Scientist: The target is the bacterial large ribosomal subunit protein bL21: MYAVVVTGGKQYRVSEGDVVYVEKLNAEVESTIELDNVLVVSKDNGELVVGKPVVEGAKVSAKVLAQGKEKKVIVFKYKRKKDYRKKQGHRQAYTKIQIEKINA

The starting nanobody, numbered sequentially along its chain, is: QVQLQESGGGLVQAGGSLRLSCTASGRTDSLIFMGWFRQAPGKEREFVATVYWVDGGTDYADSVKGRFTISRDNAKNTVYLQMNSLKPEDTAVYYCAALAPLGSDYIPYEMYWGQGTQVTVSS

Modelled complex:
């Protein structure tokens, strides 16, 4: 089962157990959070649920593993090469989470 | 905001193959997925296959797993549906779909549809 969630203006396609680096969230390390901007759920039975604008009642729970500023932005989503260069003097604020449950 | 151009439908004998293509134009910089849905006469439109823009992951309806393959041309905003081992039950209008946000946020977003292309599988 996969879900597409949006948080911090970015999309993430996640499964249960995934470790994901997202835009900073204001949550304590070791707390559980819910991501409720769920746009798509792909169920194991081959069913695809698309939200209007979100999938009603769908939530993704995750455990906050860390808060930091040292994770570099991952290149798979590079849209404007000029705007993402490895000249790095700035650290990207991030929240490290582990996906616990996709409730759909 | 997003325009979809489909091609590749037609008439084919059972056991045969077809390849559908769909090119997206307009505002394509924040696509969530592109994919294919189909509608047989007297039935609701049903999901067939998707490819996600964020990571290239794919999903398939159970009825087409192992027979259909969705793929993406990274340079052209184009998706393809390779349909093999076609059955009469696959006869439908096939619609390209794209899920894309309206603004700089991913909410709200819309599903954009092509005009559809007929696939007819004869026995």

Colleague: All structures and outcomes here are computed from models of the interface, not measured.

Scientist: The first step is L31N/F33H in the binder's CDR1. L31's backbone hydrogen-bonds to target Q11, and F33 rests on target V40, L48 and V50. Does this sacrifice binding strength?

Colleague: Yes, predicted strength falls sharply, and no reliable pose emerges. Histidine probably suits that greasy patch poorly, though L31N may share the blame.

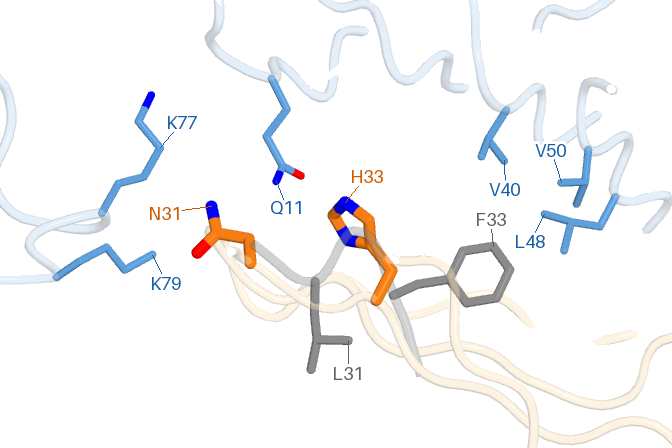
L31N/F33H on the earlier pose near target Q11, V40, L48 and V50, with old side chains gray, new ones orange and target residues blue. Throughout, dashed lines are the polar contacts of just the one model drawn; only those that persist from model to model count as bonds in the text.

Scientist: In CDR2, Y52 lies against target V4, R13 and V40, and V54 against Q11. Does Y52R/V54L bind more tightly or more loosely than the running best?

Colleague: Far more loosely, by prediction, with no dependable placement. Arginine would bring a positive charge beside target R13, a plausible source of repulsion.

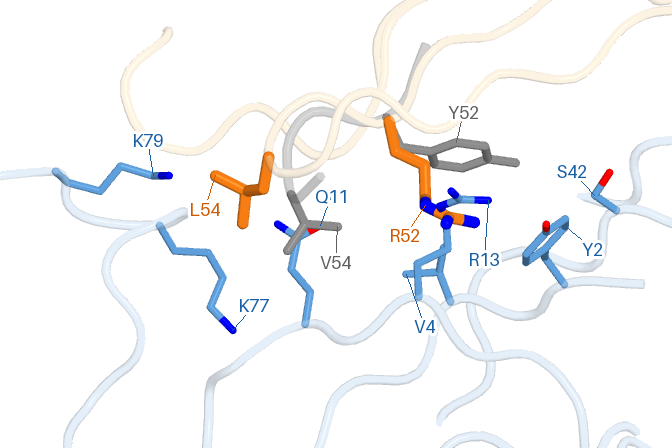
Y52R/V54L laid onto the earlier pose, near target V4, Q11 and R13.

Scientist: G57 in CDR2 grazes target R13, while Y106 in CDR3 covers target V6, G9, K10 and Q11. What does G57S/Y106V do to the interaction?

Colleague: It loosens the modelled interaction and leaves the pose uncertain. Valine may be too short to span the surface that tyrosine covers.

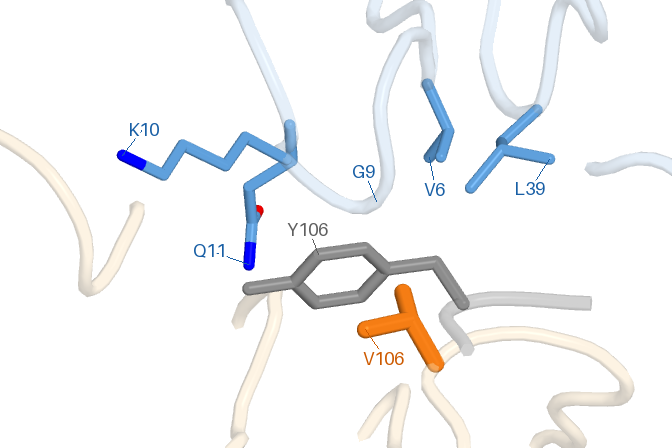
Y106V with target V6, G9, K10 and Q11.

Scientist: The binder's S30 only brushes target Q11, and V54 packs against it. How does S30Y/V54Q change affinity?

Colleague: It raises predicted affinity, so both mutations enter the running best. Y30 still only brushes Q11 and Q54 still packs there, leaving the gain unexplained. Nearby, binder Y52 and D59 now hydrogen-bond to target Y2.

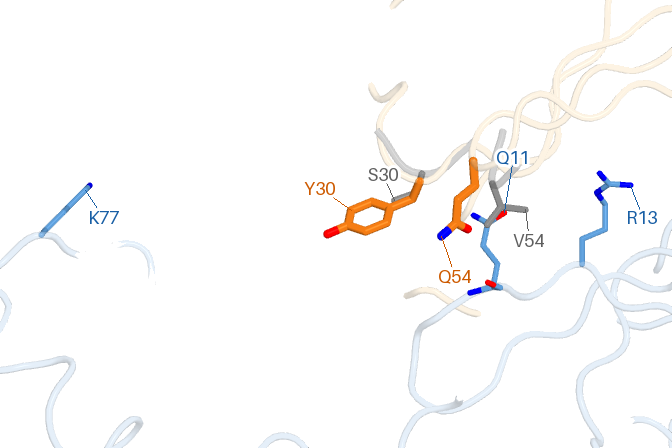
S30Y/V54Q near target Q11 and R13.

Scientist: Next is G57S/Y109T. G57 skims target R13, and Y109 in CDR3 now leans on target L39. Is strength sacrificed?

Colleague: Yes, heavily, in the prediction. Yet S57 hydrogen-bonds to R13, and T109 keeps L39 while bonding to the target's P53 backbone. Binder I32 loses target V4, but the contacts hardly explain such a drop. Extra hydrogen bonds don't guarantee a better design.

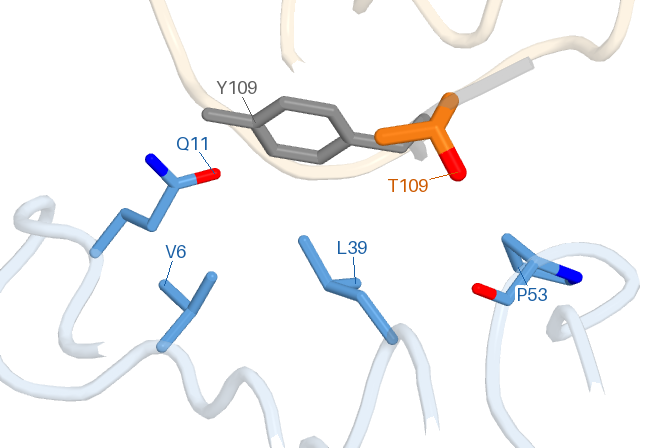
Y109T beside target L39 and P53.

Scientist: I32 in CDR1 touches target V4 and L39, and L99 in CDR3 touches target V50. Is I32V/L99I tighter or looser?

Colleague: Much looser, as computed, and without a trustworthy pose. Both mutations stay hydrophobic, so shape may be the issue: valine shortens one side chain, and isoleucine moves the other's branch toward the backbone.

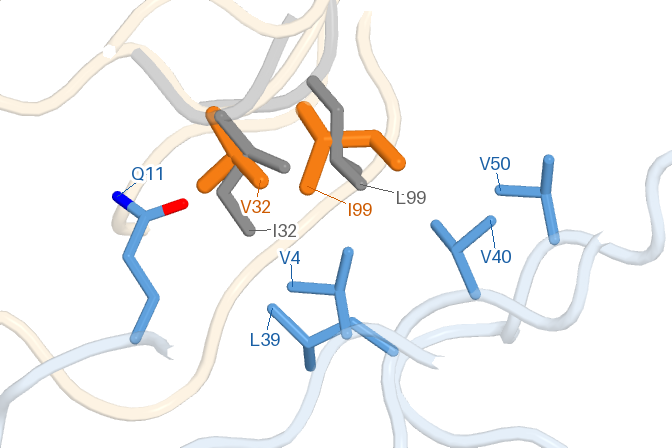
I32V/L99I with target V4, L39 and V50.

Scientist: What does F33L/Y106K do? Binder F33 sits on target V40, L48 and V50, and Y106 now contacts target G9.

Colleague: It greatly loosens the predicted interaction, and no convincing pose remains. Leucine may cover the patch less fully than a ring, and lysine adds charge near target K10. Either could be responsible.

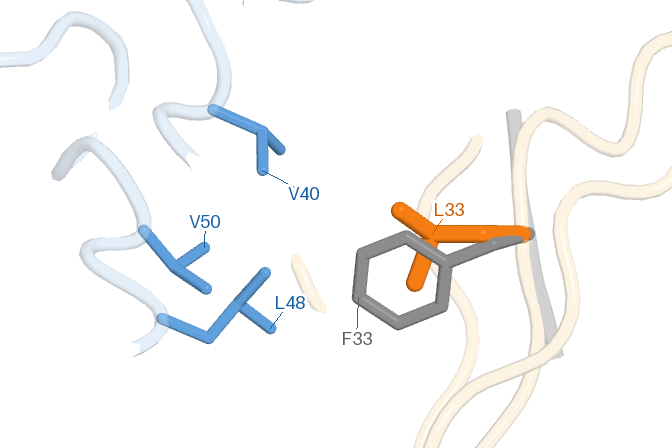
F33L with target V40, L48 and V50.

Scientist: D59 in CDR2 hydrogen-bonds to target Y2 and S42 and packs against Y2, while binder L99 meets target V50. How does D59G/L99I change affinity?

Colleague: It probably lowers it a great deal, and the model finds no settled pose. Glycine has no side chain to accept those hydrogen bonds. L99I has also now appeared in two large losses, though never alone.

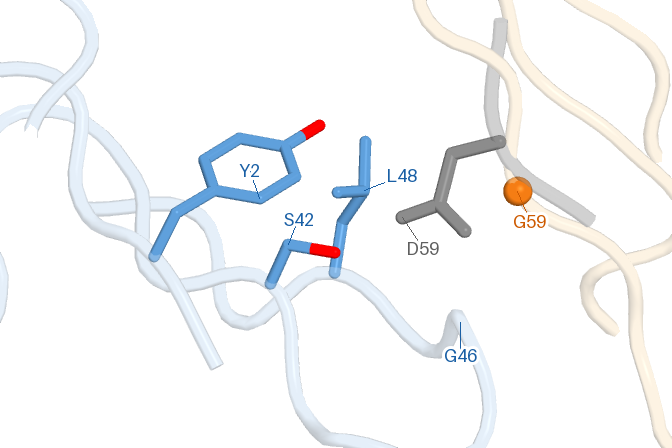
D59G with target Y2 and S42.

Scientist: Binder Y52 hydrogen-bonds to target Y2 and packs against Y2, V4 and R13, and Y109 rests on target L39. Does removing their hydroxyls with Y52F/Y109F cost strength?

Colleague: Yes, predicted strength declines. Both rings keep their packing, but the bond to Y2 disappears and binder I32 leaves target V4. That suggests Y52's hydroxyl is useful, without isolating it.

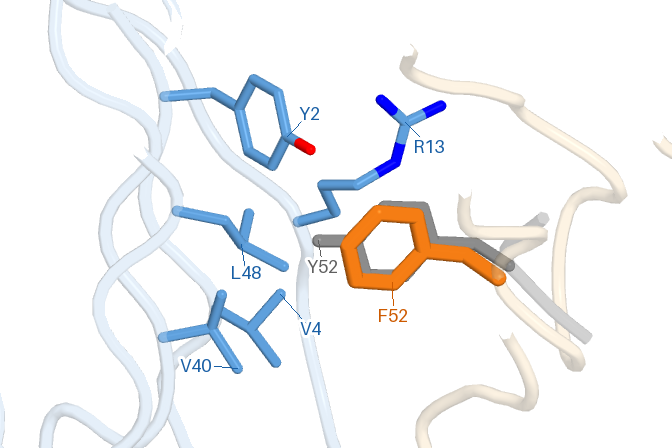
Y52F with target Y2, V4 and R13.

Scientist: In CDR2, D55 forms a salt bridge with target R13, and D59 bonds to target Y2 and S42. Is D55G/D59I tighter or looser than the running best?

Colleague: The prediction is far looser, with no credible pose. Removing both carboxylates probably strips away two polar anchors at once.

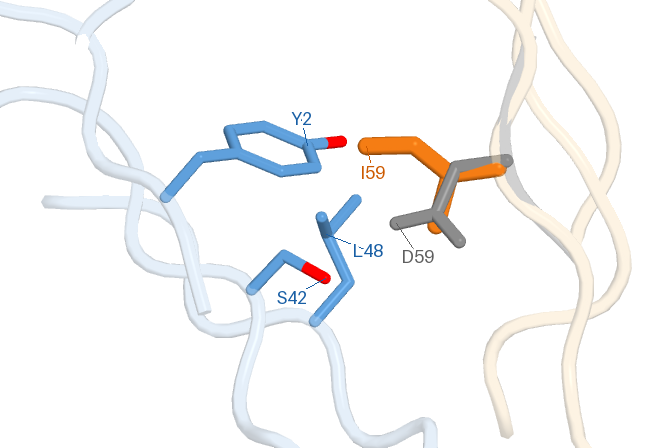
D59I laid onto the earlier pose, near target Y2 and S42.

Scientist: In CDR3, P108 lies against target P53, and Y109 against target L39. Say what P108G/Y109A does to the interaction.

Colleague: It tightens the modelled interaction, and both mutations carry forward. G108's backbone hydrogen-bonds to target N37, while A109 keeps L39 and makes a backbone-to-backbone bond with P53. The backbones of binder Y30 and Y106 also gain bonds to target Q11 and N37, respectively. Smaller residues may let the loop's main chain settle closer.

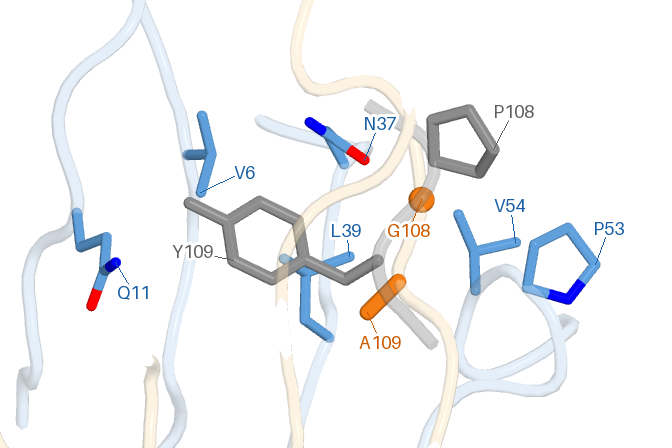
P108G/Y109A with target N37, L39 and P53.

Scientist: Binder I107 makes only slight contact with target N37, to which G108's backbone bonds. How does I107H/G108W change affinity?

Colleague: It lowers the expected affinity. H107 hydrogen-bonds to N37 and W108 packs against target P53, but G108's bond is gone. In CDR1, Y30 and L31 lose their backbone bonds to Q11, and I32 loses L39. The added bulk may nudge the binder out of place.

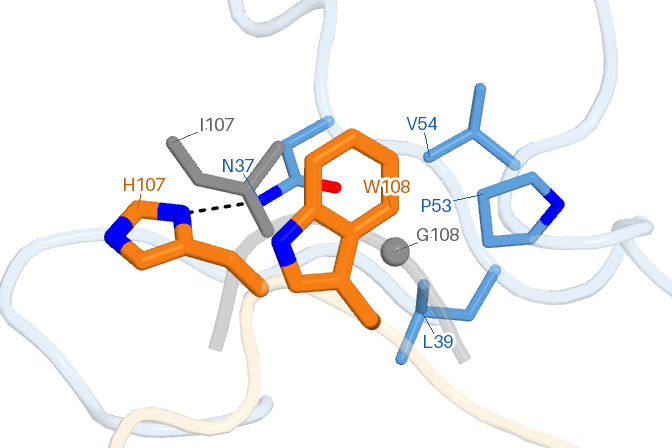
I107H/G108W with target N37 and P53.

Scientist: T50 in CDR2 lightly touches target Y2 and L48, and D59 bonds to Y2 and S42. Does T50E/D59K sacrifice strength?

Colleague: Yes, the computed loss is large, and the pose shifts. E50 bonds to Y2, while K59 bonds to target S42 and the S42 and K43 backbone, and lies against D44. Binder Y30, L31 and I32 lose their contacts with Q11. The longer side chains seem to find partners at CDR1's expense.

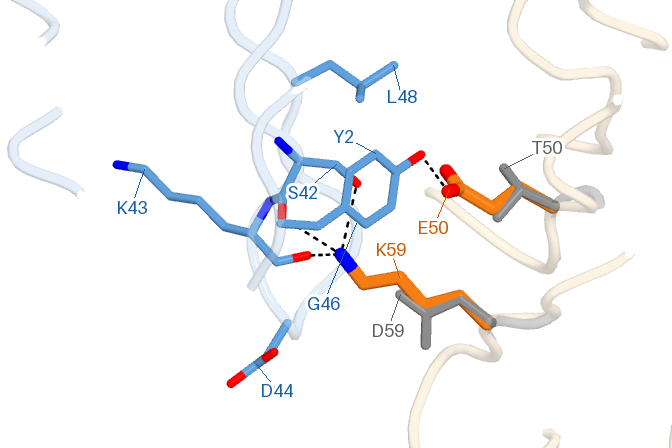
T50E/D59K with target Y2, S42, K43 and D44, the old binder laid onto the new pose.

Scientist: What about D59Y/I107N, tighter or looser? Binder D59 holds target Y2 and S42, and I107 grazes target N37.

Colleague: Much looser in the model, which cannot place the binder reliably. Every replacement of D59 has accompanied a large loss, suggesting that a short carboxylate fits here, although each came with a second mutation.

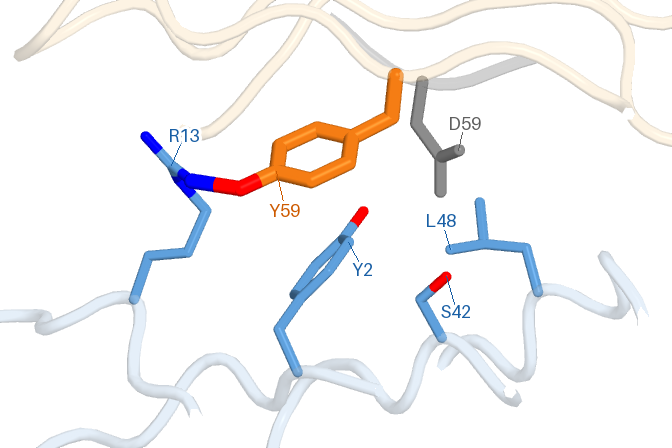
D59Y with target Y2 and S42.

Scientist: Binder I107 brushes target N37, and A109 packs against target L39 and bonds to P53's backbone. What does I107L/A109W do?

Colleague: It loosens the predicted interaction severely. L107 has no consistent contact, and W109 reaches target V6 and L39 but gives up the P53 bond. The Y30 bond to Q11, Y106 bond to N37 and I32 contact with L39 go too. Tryptophan may hold the loop too far out.

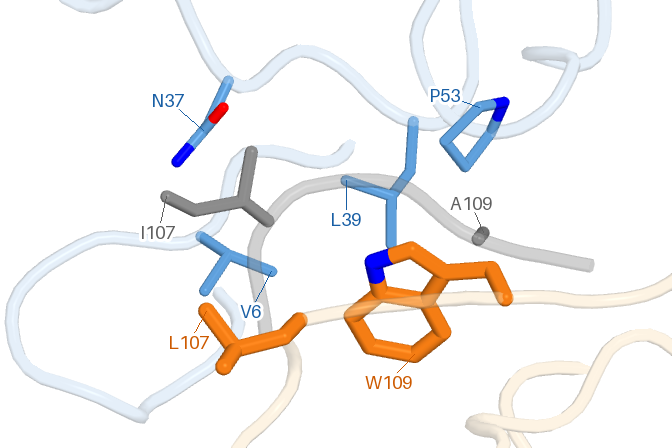
I107L/A109W with target V6, N37, L39 and P53.

Scientist: Q54V/G108P restores two starting residues. Binder Q54 now only skims target Q11, and G108 bonds to target N37. How does affinity change?

Colleague: It probably stays about the same, and the running best stands. V54 packs against Q11 and P108 against P53. Backbone bonds from binder 30, 106 and 108 are lost, but Y106 gains contacts with target K10 and Q11, and D55 packs against R13. These trades may cancel, hinting that Y30 and A109 matter more to the earlier gains.

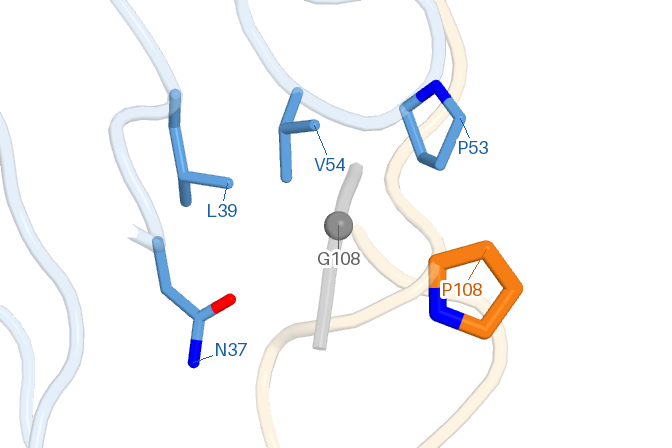
G108P with target N37 and P53.

Scientist: Binder I32 contacts target Q11 and L39, while I107 hardly meets N37. Does I32V/I107P sacrifice strength?

Colleague: No, predicted strength improves, making this the running best. V32 keeps only Q11, P107 packs against N37, and Q54 regains its packing on Q11, although Y106 loses G9 and its N37 bond. Proline may steady the loop. Valine is evidently tolerated at 32 here, which casts more suspicion on L99I in their earlier pairing.

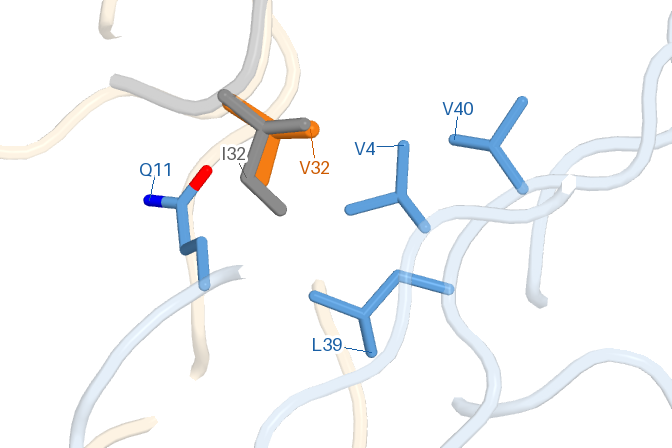
I32V with target Q11 and L39.

Scientist: Binder G108 bonds to target N37, and A109 touches L39 and bonds to P53. Does G108P/A109K bind more tightly or more loosely?

Colleague: Far more loosely, by prediction. P108 only grazes P53, K109 keeps L39, and both backbone bonds vanish. Binder L31 also loses its Q11 bond, and P107 its N37 packing. Proline was tolerated at 108 before, so lysine beside hydrophobic L39 is suspect, but consecutive prolines could also strain the loop.

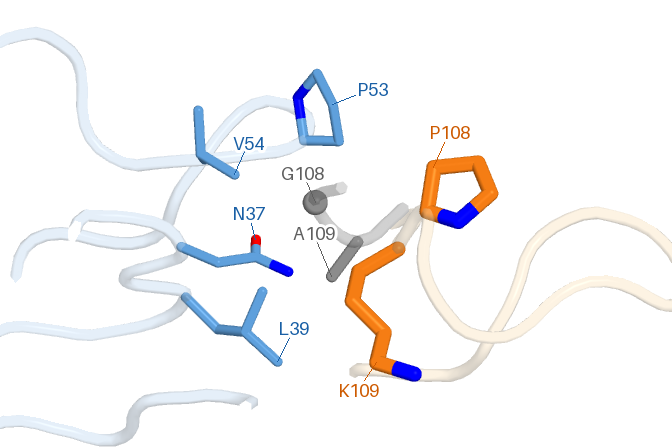
G108P/A109K with target N37, L39 and P53.

Scientist: Which design is best overall?

Colleague: The one carrying S30Y/I32V/V54Q/I107P/P108G/Y109A, predicted to bind far better than the start, with a confidently modelled interface: QVQLQESGGGLVQAGGSLRLSCTASGRTDYLVFMGWFRQAPGKEREFVATVYWQDGGTDYADSVKGRFTISRDNAKNTVYLQMNSLKPEDTAVYYCAALAPLGSDYPGAEMYWGQGTQVTVSS

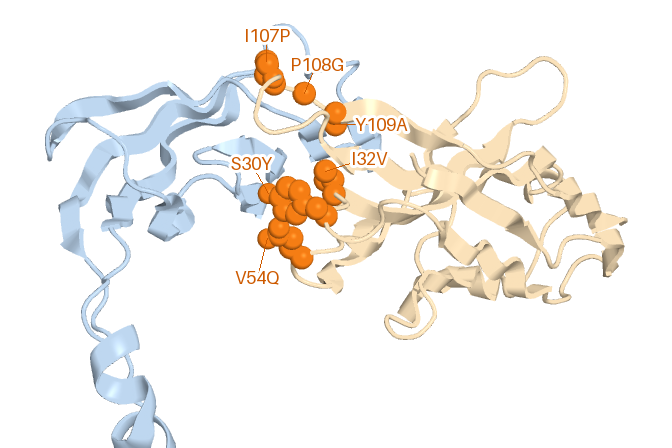
The final complex, with the target pale blue, the binder pale orange and side chains that differ from the start as orange spheres.

Scientist: So what does this target want from a binder?

Colleague: The predictions favor hydrophobic cover for the target's V40, L48 and V50, supplied by binder F33, framework F47, L99 and M111. Beside that, they favor precise polar partners: Y52 with its ring and hydroxyl at target Y2, D59 at Y2 and S42, and D55 opposite R13. Target Q11 takes a backbone bond from L31 and packing from V32 and Q54. Along target N37, L39 and P53, they favor compact residues, P107, G108 and A109, with the last two bonding through their backbones.

They disfavor replacing F33, Y52, D59, L99 or Y106, putting tryptophan at 108 or 109 or lysine at 109, and gaining contacts that cost CDR1 its hold on Q11. Because the mutations came in pairs, each single-position preference remains an inference.